Mutational analysis of a minibinder against a MORN repeat protein

The target is a MORN repeat protein from Flavobacterium branchiophilum.

Target sequence: MVQKQKEGLWVEYDTLDVVYKTIGKYQQNNQIGTWKYYRNNKLIRKEKYYKDTCKTKFYHPNGKLQKKGYTTFEVKDHLNHWYYFGKWQYYDKNRHYLHSKYYYKGKPSDSAFTDYQENEMRFSTH

Starting binder sequence: MHYELPVRTVDERGVVEPGTVILRNATEEEVERVIDDLRRDLAGEPDVEIEPVPLTDDELPPALR

A model of the two together, with the target as the first chain:
């Protein structure tokens, strides 16, 4: 049995109740470049993959930036397990900065761990 | 019904690359609309062949959301 590797352009639509669209690229089963996620034709999340990191932005329903930071994923049992790491910046619906949160392996931390959190970030590949 | 639409794309260098479109819970009308959109958006040639392949639930990849 030959398993097909995911390669090139990848688009998903789900049109049952709420229309979801996801678009991006794969290379050898790995997500690469920019990935965009839509709900009812509105962008809700954007990811940009760099080697071992992914820069991630989420958007309010009105289209303005909600939060941004870095994420990583681990592939276990053919599923991506996403978690936040490092500094995450949060914005209100008028694009005013609210606050930051710092994450270590998906768990919030206080500012005392900022530099260690960034140095301890981990990624897995597919 | 679920479908896989294998497609061909052309990058900035003119290199032909494979592509995959997954349609979940689509009607025949929605499949036809997506195919028309893909022919318009992906190819410089309007007669690119796209044949939908039905998928069962077991054949679906995990959803990316």
């Amino acid at each position: 049995m030959v398993q097909k590797q995911k390669e090139g352009l990848w688009v998903e639509y789900d049109t049952l109740d709420v229309v979801y669209k996801t678009i991006g690229k794969y290379q050898q089963n790995n997500q690469i470049g920019t990935w965009k996620y839509y709900r009812n034709n509105k962008l809700i999340r954007k990811e940009k993959y760099y080697k071992d990191t992914c820069k991630t932005k989420f958007y309010h329903p009105n289209g303005k930036l909600q939060k941004k930071g870095y994420t990583t994923f681990e592939v276990k049992d053919h599923l991506n397990h996403w978690y936040y790491f490092g500094k995450w910046q949060y914005y209100d619906k008028n694009r005013h900065y609210l606050h930051s949160k710092y994450y270590y392996k998906g768990k919030p931390s206080d500012s005392a761990f900022t530099d260690y959190q960034e140095n301890e970030m981990r990624f897995s590949t597919h | 019904m679920h479908y896989e639409l294998p497609v061909r794309t052309v990058d900035e260098r003119g290199v032909v690359e494979p592509g995959t479109v997954i349609l979940r819970n689509a009607t025949e009308e929605e499949v036809e609309r997506v195919i028309d959109d893909l022919r318009r958006d992906l190819a410089g040639e309007p007669d690119v062949e796209i044949e939908p392949v039905p998928l069962t639930d077991d054949e679906l990849p995990p959803a990316l959301r």

All structures and binding outcomes here are computed predictions, and none has been tested by experiment.

1. Introduced into the starting binder, E30F+R33Q produces a predicted gain in binding. In the binder's first helix, E30 hydrogen-bonds to target T15, whereas F30 packs against target Y13, T15 and V19. Position 33 has no steady contact before or after. The ring plausibly suits this partly nonpolar patch, but neither mutation is tested alone. This design becomes the template, the best so far, on which further mutations are made.

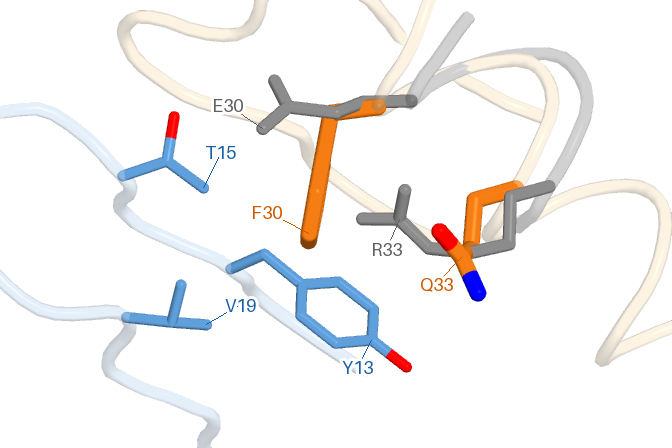
E30F+R33Q beside target Y13, T15 and V19, with old side chains in gray, new ones in orange and target residues in blue. These views use one predicted model apiece and draw its polar contacts as dashes; the text counts only contacts that most of the models share.

2. The predicted outcome of L42F is no real change in binding. Leucine at this helix position has no steady target contact, while phenylalanine reaches target L9. The added nonpolar contact brings no evident benefit, and the template keeps L42.

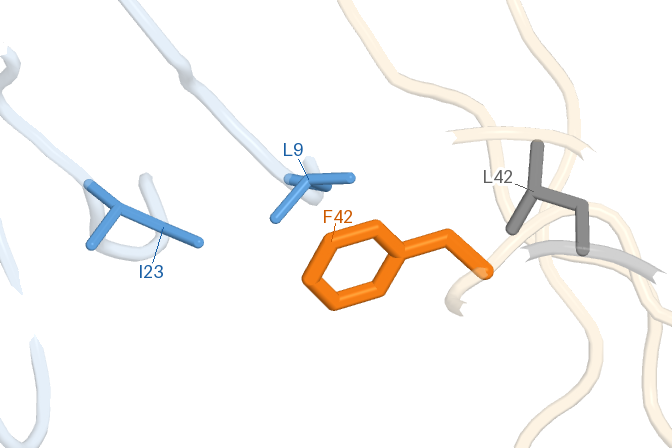
L42F with target L9 and I23.

3. If A63P is applied to the template, binding is expected to stay flat. The alanine, in the binder's terminal loop, only grazes target E12. Proline gives up that contact, while binder R65 gains one with target W82. Little seems to depend on this side chain, and A63 stays.

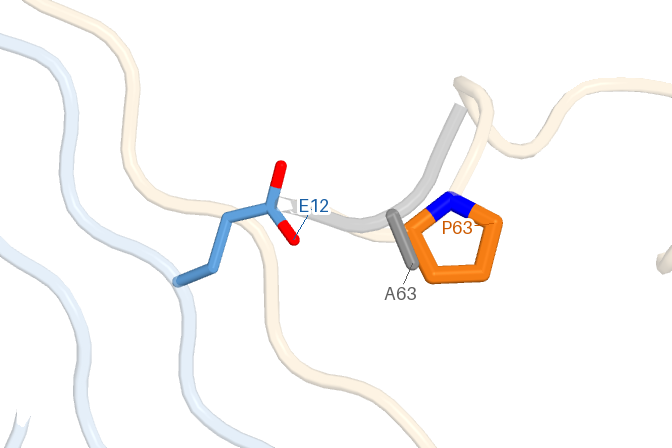
A63P near target E12.

4. The E17Q variant is predicted to bind about as well as the template. On the binder's second strand, E17 forms a salt bridge with target K25, which neutral glutamine does not replace. The bridge appears dispensable, though the template is unchanged.

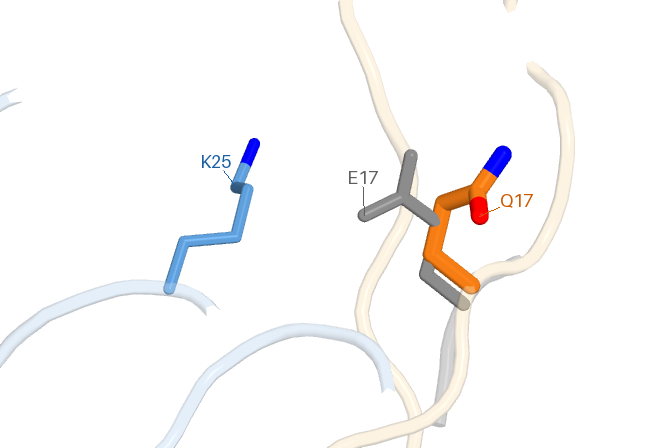
E17Q near target K25.

5. Introduced into the template, V21L produces a large predicted loss in binding. Both side chains pack on target V11 and Y13, but with leucine, binder P18 loses its backbone hydrogen bond to target L9 and binder V34 leaves target Y13. Compact, beta-branched valine probably fits this strand position, where a longer residue disturbs neighboring contacts. V21 is retained.

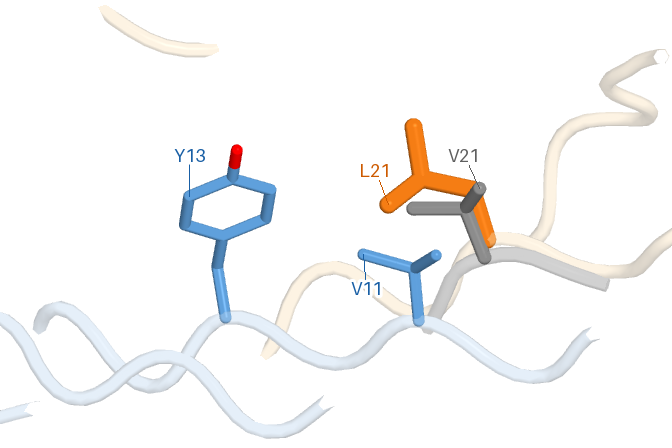
V21L against target V11 and Y13.

6. The predicted outcome of N25Y is essentially unchanged binding. Binder N25 hydrogen-bonds to target D14, packs on L16 and makes a backbone hydrogen bond to T15. Tyrosine keeps the last two interactions and packs on D14, which may compensate for the missing hydrogen bond. The template keeps N25.

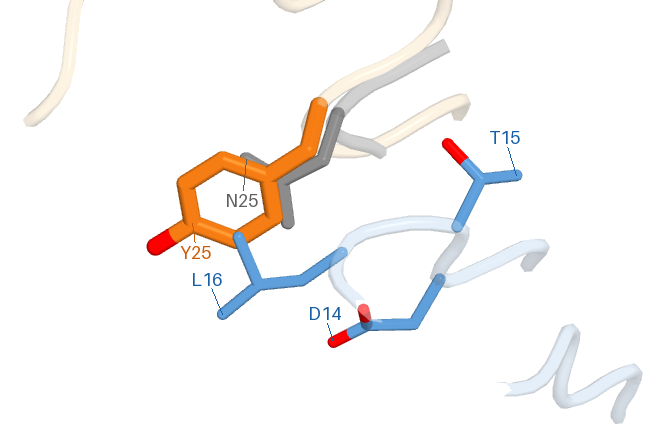
N25Y with target D14, T15 and L16.

7. If A26K is applied, predicted binding falls sharply. The alanine, at the end of the binder's second strand, lightly brushes target T15. With lysine the binder cannot be placed reliably on the target, so its contacts offer no explanation. There may be too little room for a long, charged side chain, and A26 stays.

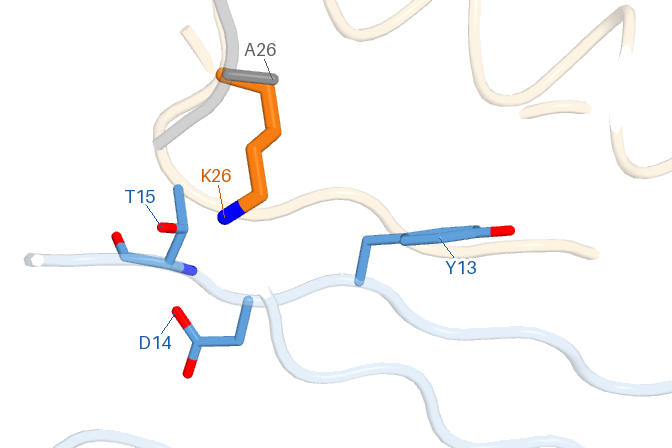
A26K near target Y13, D14 and T15.

8. The E17R variant is expected to bind about as well as the template. The salt bridge to target K25 disappears, and arginine finds no steady partner. Since both removing and reversing the charge are tolerated, binder position 17 probably contributes little. The mutation is not adopted.

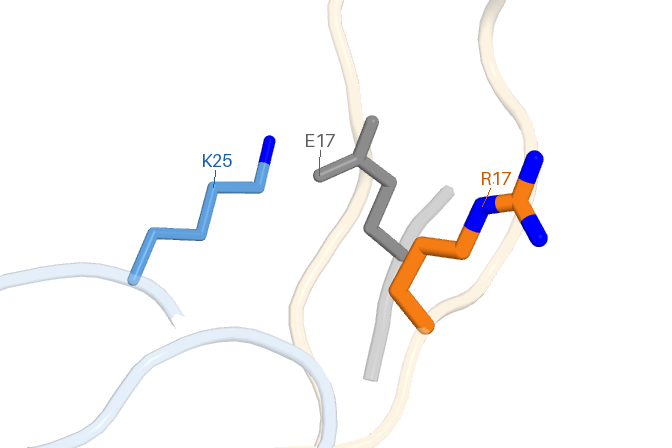
E17R near target K25.

9. Introduced into the template, I22Q produces a predicted loss in binding. Binder I22 packs on target W10 and E12, and its backbone pairs with V11 and Y13. Glutamine preserves the pairing and the W10 contact but loses E12. The binder also shifts, its P61 leaving target W10 and its L64 leaving target E12 and T22. Isoleucine, which is retained, seems to support a nonpolar cluster that includes the terminal loop.

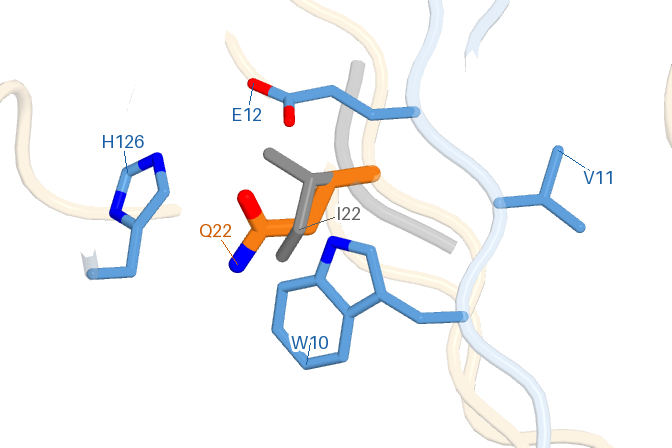
I22Q with target W10, V11, E12 and H126.

10. The predicted outcome of R24A+F30L is a severe loss of binding. In the template, R24 forms a salt bridge with target E12, packs on D14 and pairs through its backbone with Y13 and T15, while F30 covers target Y13, T15 and V19. The double mutant has no reliable modelled placement and is discarded. Shrinking both side chains may remove too much support, but their shares cannot be separated.

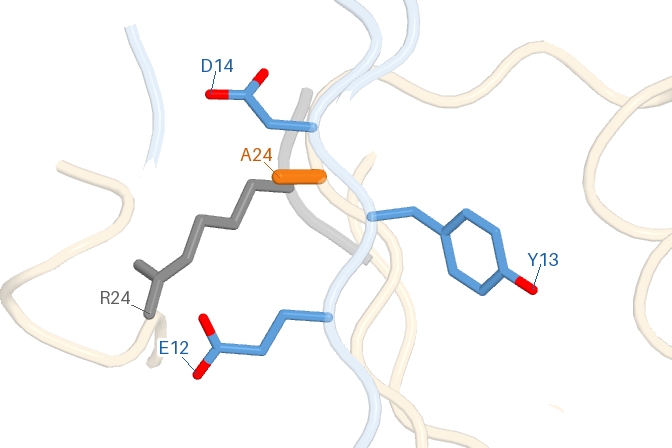
R24A near target E12, Y13 and D14.

11. If I22T+R65M is applied, binding is expected to go down. Threonine keeps the backbone pairing but no longer packs on target W10 or E12. At the binder's C-terminus, methionine retains arginine's contact with target Y20 and adds Y37. The result agrees with I22Q in suggesting a need for nonpolar bulk at binder position 22, although R65M may also contribute. Neither is kept.

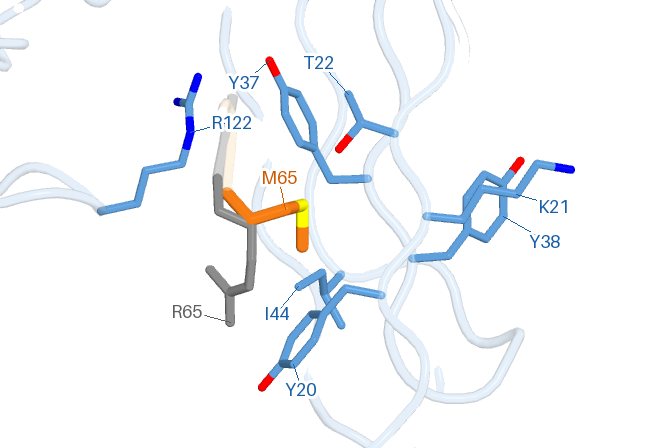
R65M among target residues including Y20, Y37 and R122.

12. The L64N variant is predicted to bind less avidly than the template. From the terminal loop, L64 packs on target E12, T22 and W35. Asparagine gains a hydrogen bond to target Y26 and a backbone one to E12, but packs only on W35. These polar interactions apparently do not repay the lost packing, so L64 stays.

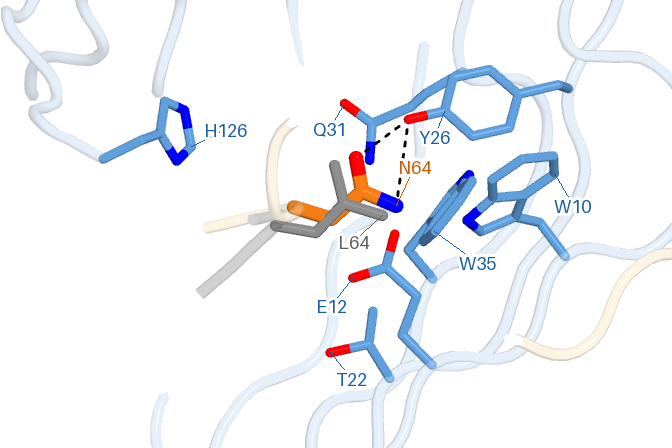
L64N among target residues including E12, T22, Y26 and W35.

13. Introduced into the template, N25D+A26F produces a large predicted loss in binding. Aspartate loses asparagine's hydrogen bonds and its packing on target L16, and only skims target T15. Binder F26 now packs on target Y13, while binder F30 loses both Y13 and T15. Repulsion from target D14 and competition between the two phenylalanines are both plausible causes. The pair is dropped.

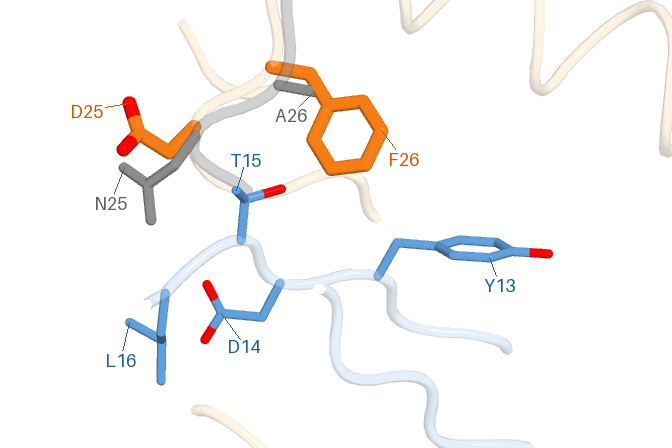
N25D+A26F with target Y13, D14, T15 and L16.

14. The predicted outcome of P18Y+V34N is weaker binding. Tyrosine keeps the backbone hydrogen bond to target L9 but loses proline's packing on target E7. In the helix, asparagine gives up valine's contact with target Y13, which binder L38 now touches. Either loss of packing could be responsible, and the template is unchanged.

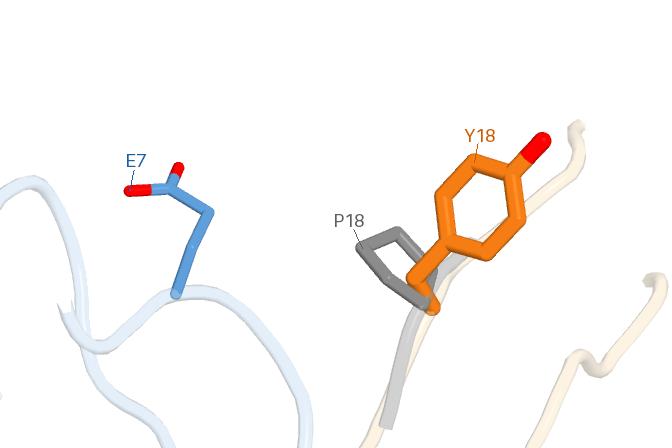
P18Y near target E7.

15. If R24L is applied, predicted binding goes down. Leucine maintains the backbone pairing with target Y13 and T15 and the packing on D14, but cannot form the salt bridge with E12. Binder L64 also leaves target W35. Together with design 10, this suggests that arginine's charge and reach matter beside these acidic residues. R24 is retained.

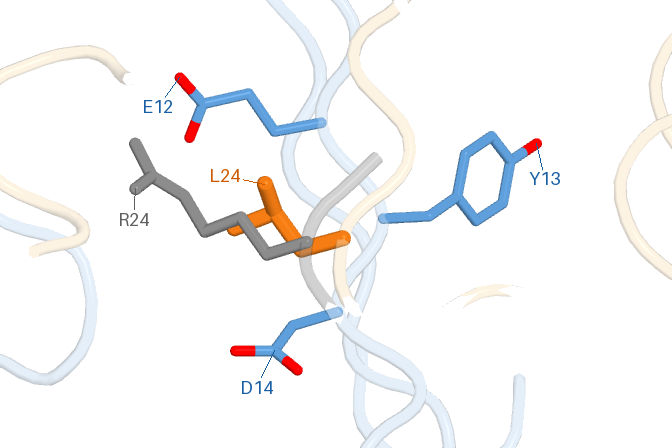
R24L with target E12, Y13 and D14.

16. The L23Y variant is predicted to bind far less avidly than the template. Both residues pack on target Y13 from the binder's second strand, and the only contact lost is between binder P61 and target W10. This hardly explains so large an effect, although the bulkier ring may crowd the binder's own packing. L23 stays.

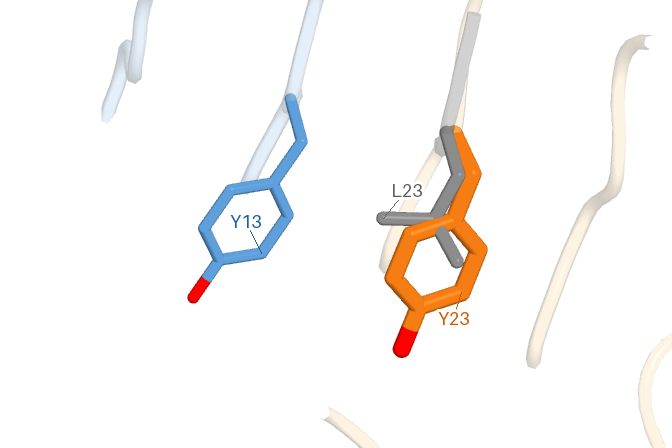
L23Y against target Y13.

17. Introduced into the template, N25K produces a predicted loss in binding. Lysine keeps the backbone hydrogen bond to target T15 and the packing on L16, but makes no contact with D14 despite their opposite charges. Asparagine and tyrosine both engage D14, so touching it may matter more than complementing its charge. N25 is kept.

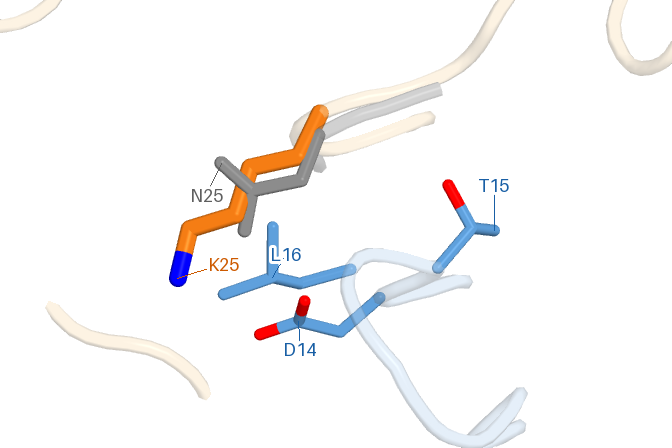
N25K with target D14, T15 and L16.

18. The predicted outcome of P52V is a gain in binding. Neither residue makes steady target contact from the binder's third strand. Elsewhere, binder L64 gains a backbone hydrogen bond to target E12, while binder T9 and P61 lose their packing on target L9 and W10, respectively. These changes do not explain the gain. Valine suits a strand better than proline and may steady the fold. The mutation is adopted.

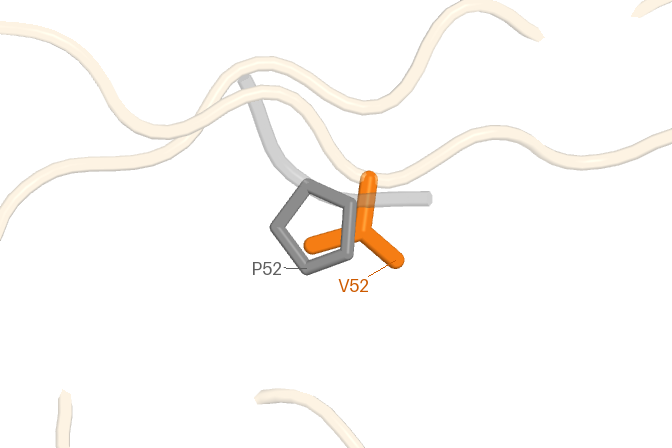
P52V, with no target residue close enough to be drawn.

The best design overall is E30F+R33Q+P52V, which has a confidently modelled interface and is predicted to bind far better than the starting binder.

Final binder sequence: MHYELPVRTVDERGVVEPGTVILRNATEEFVEQVIDDLRRDLAGEPDVEIEVVPLTDDELPPALR

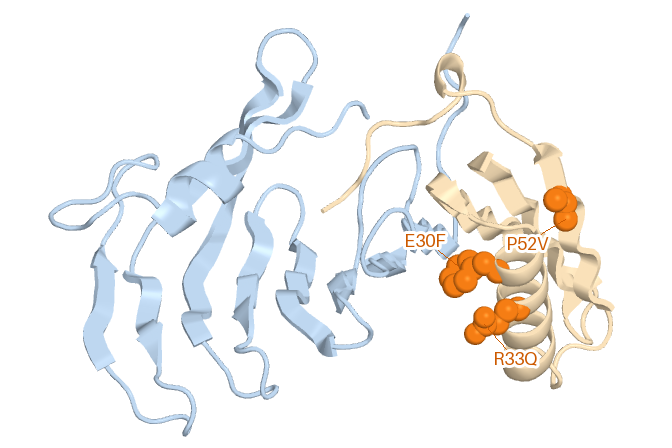
The final complex, with the target in pale blue, the binder in pale orange and the mutated side chains as orange spheres.

Against this target, the predictions favor a binder strand, residues 18 to 25, whose backbone pairs with target L9, V11, Y13 and T15. Along it they favor compact valine at 21, nonpolar isoleucine over target W10 and E12 at 22, leucine at 23, arginine bridging to target E12 at 24, and a neutral residue touching target D14 at 25. The best design also covers target Y13 with nonpolar F30 and V34 from its helix, although these are changed only in pairs. Binder L64 is favored against target T22 and W35, as is valine over proline at 52, away from the interface.

The predictions argue against enlarging binder residues 21, 23 or 26, placing polar residues at 22 or 64, removing the charge at 24, or adding one at 25. The substitutions tried at 17, 42 and 63 make little predicted difference.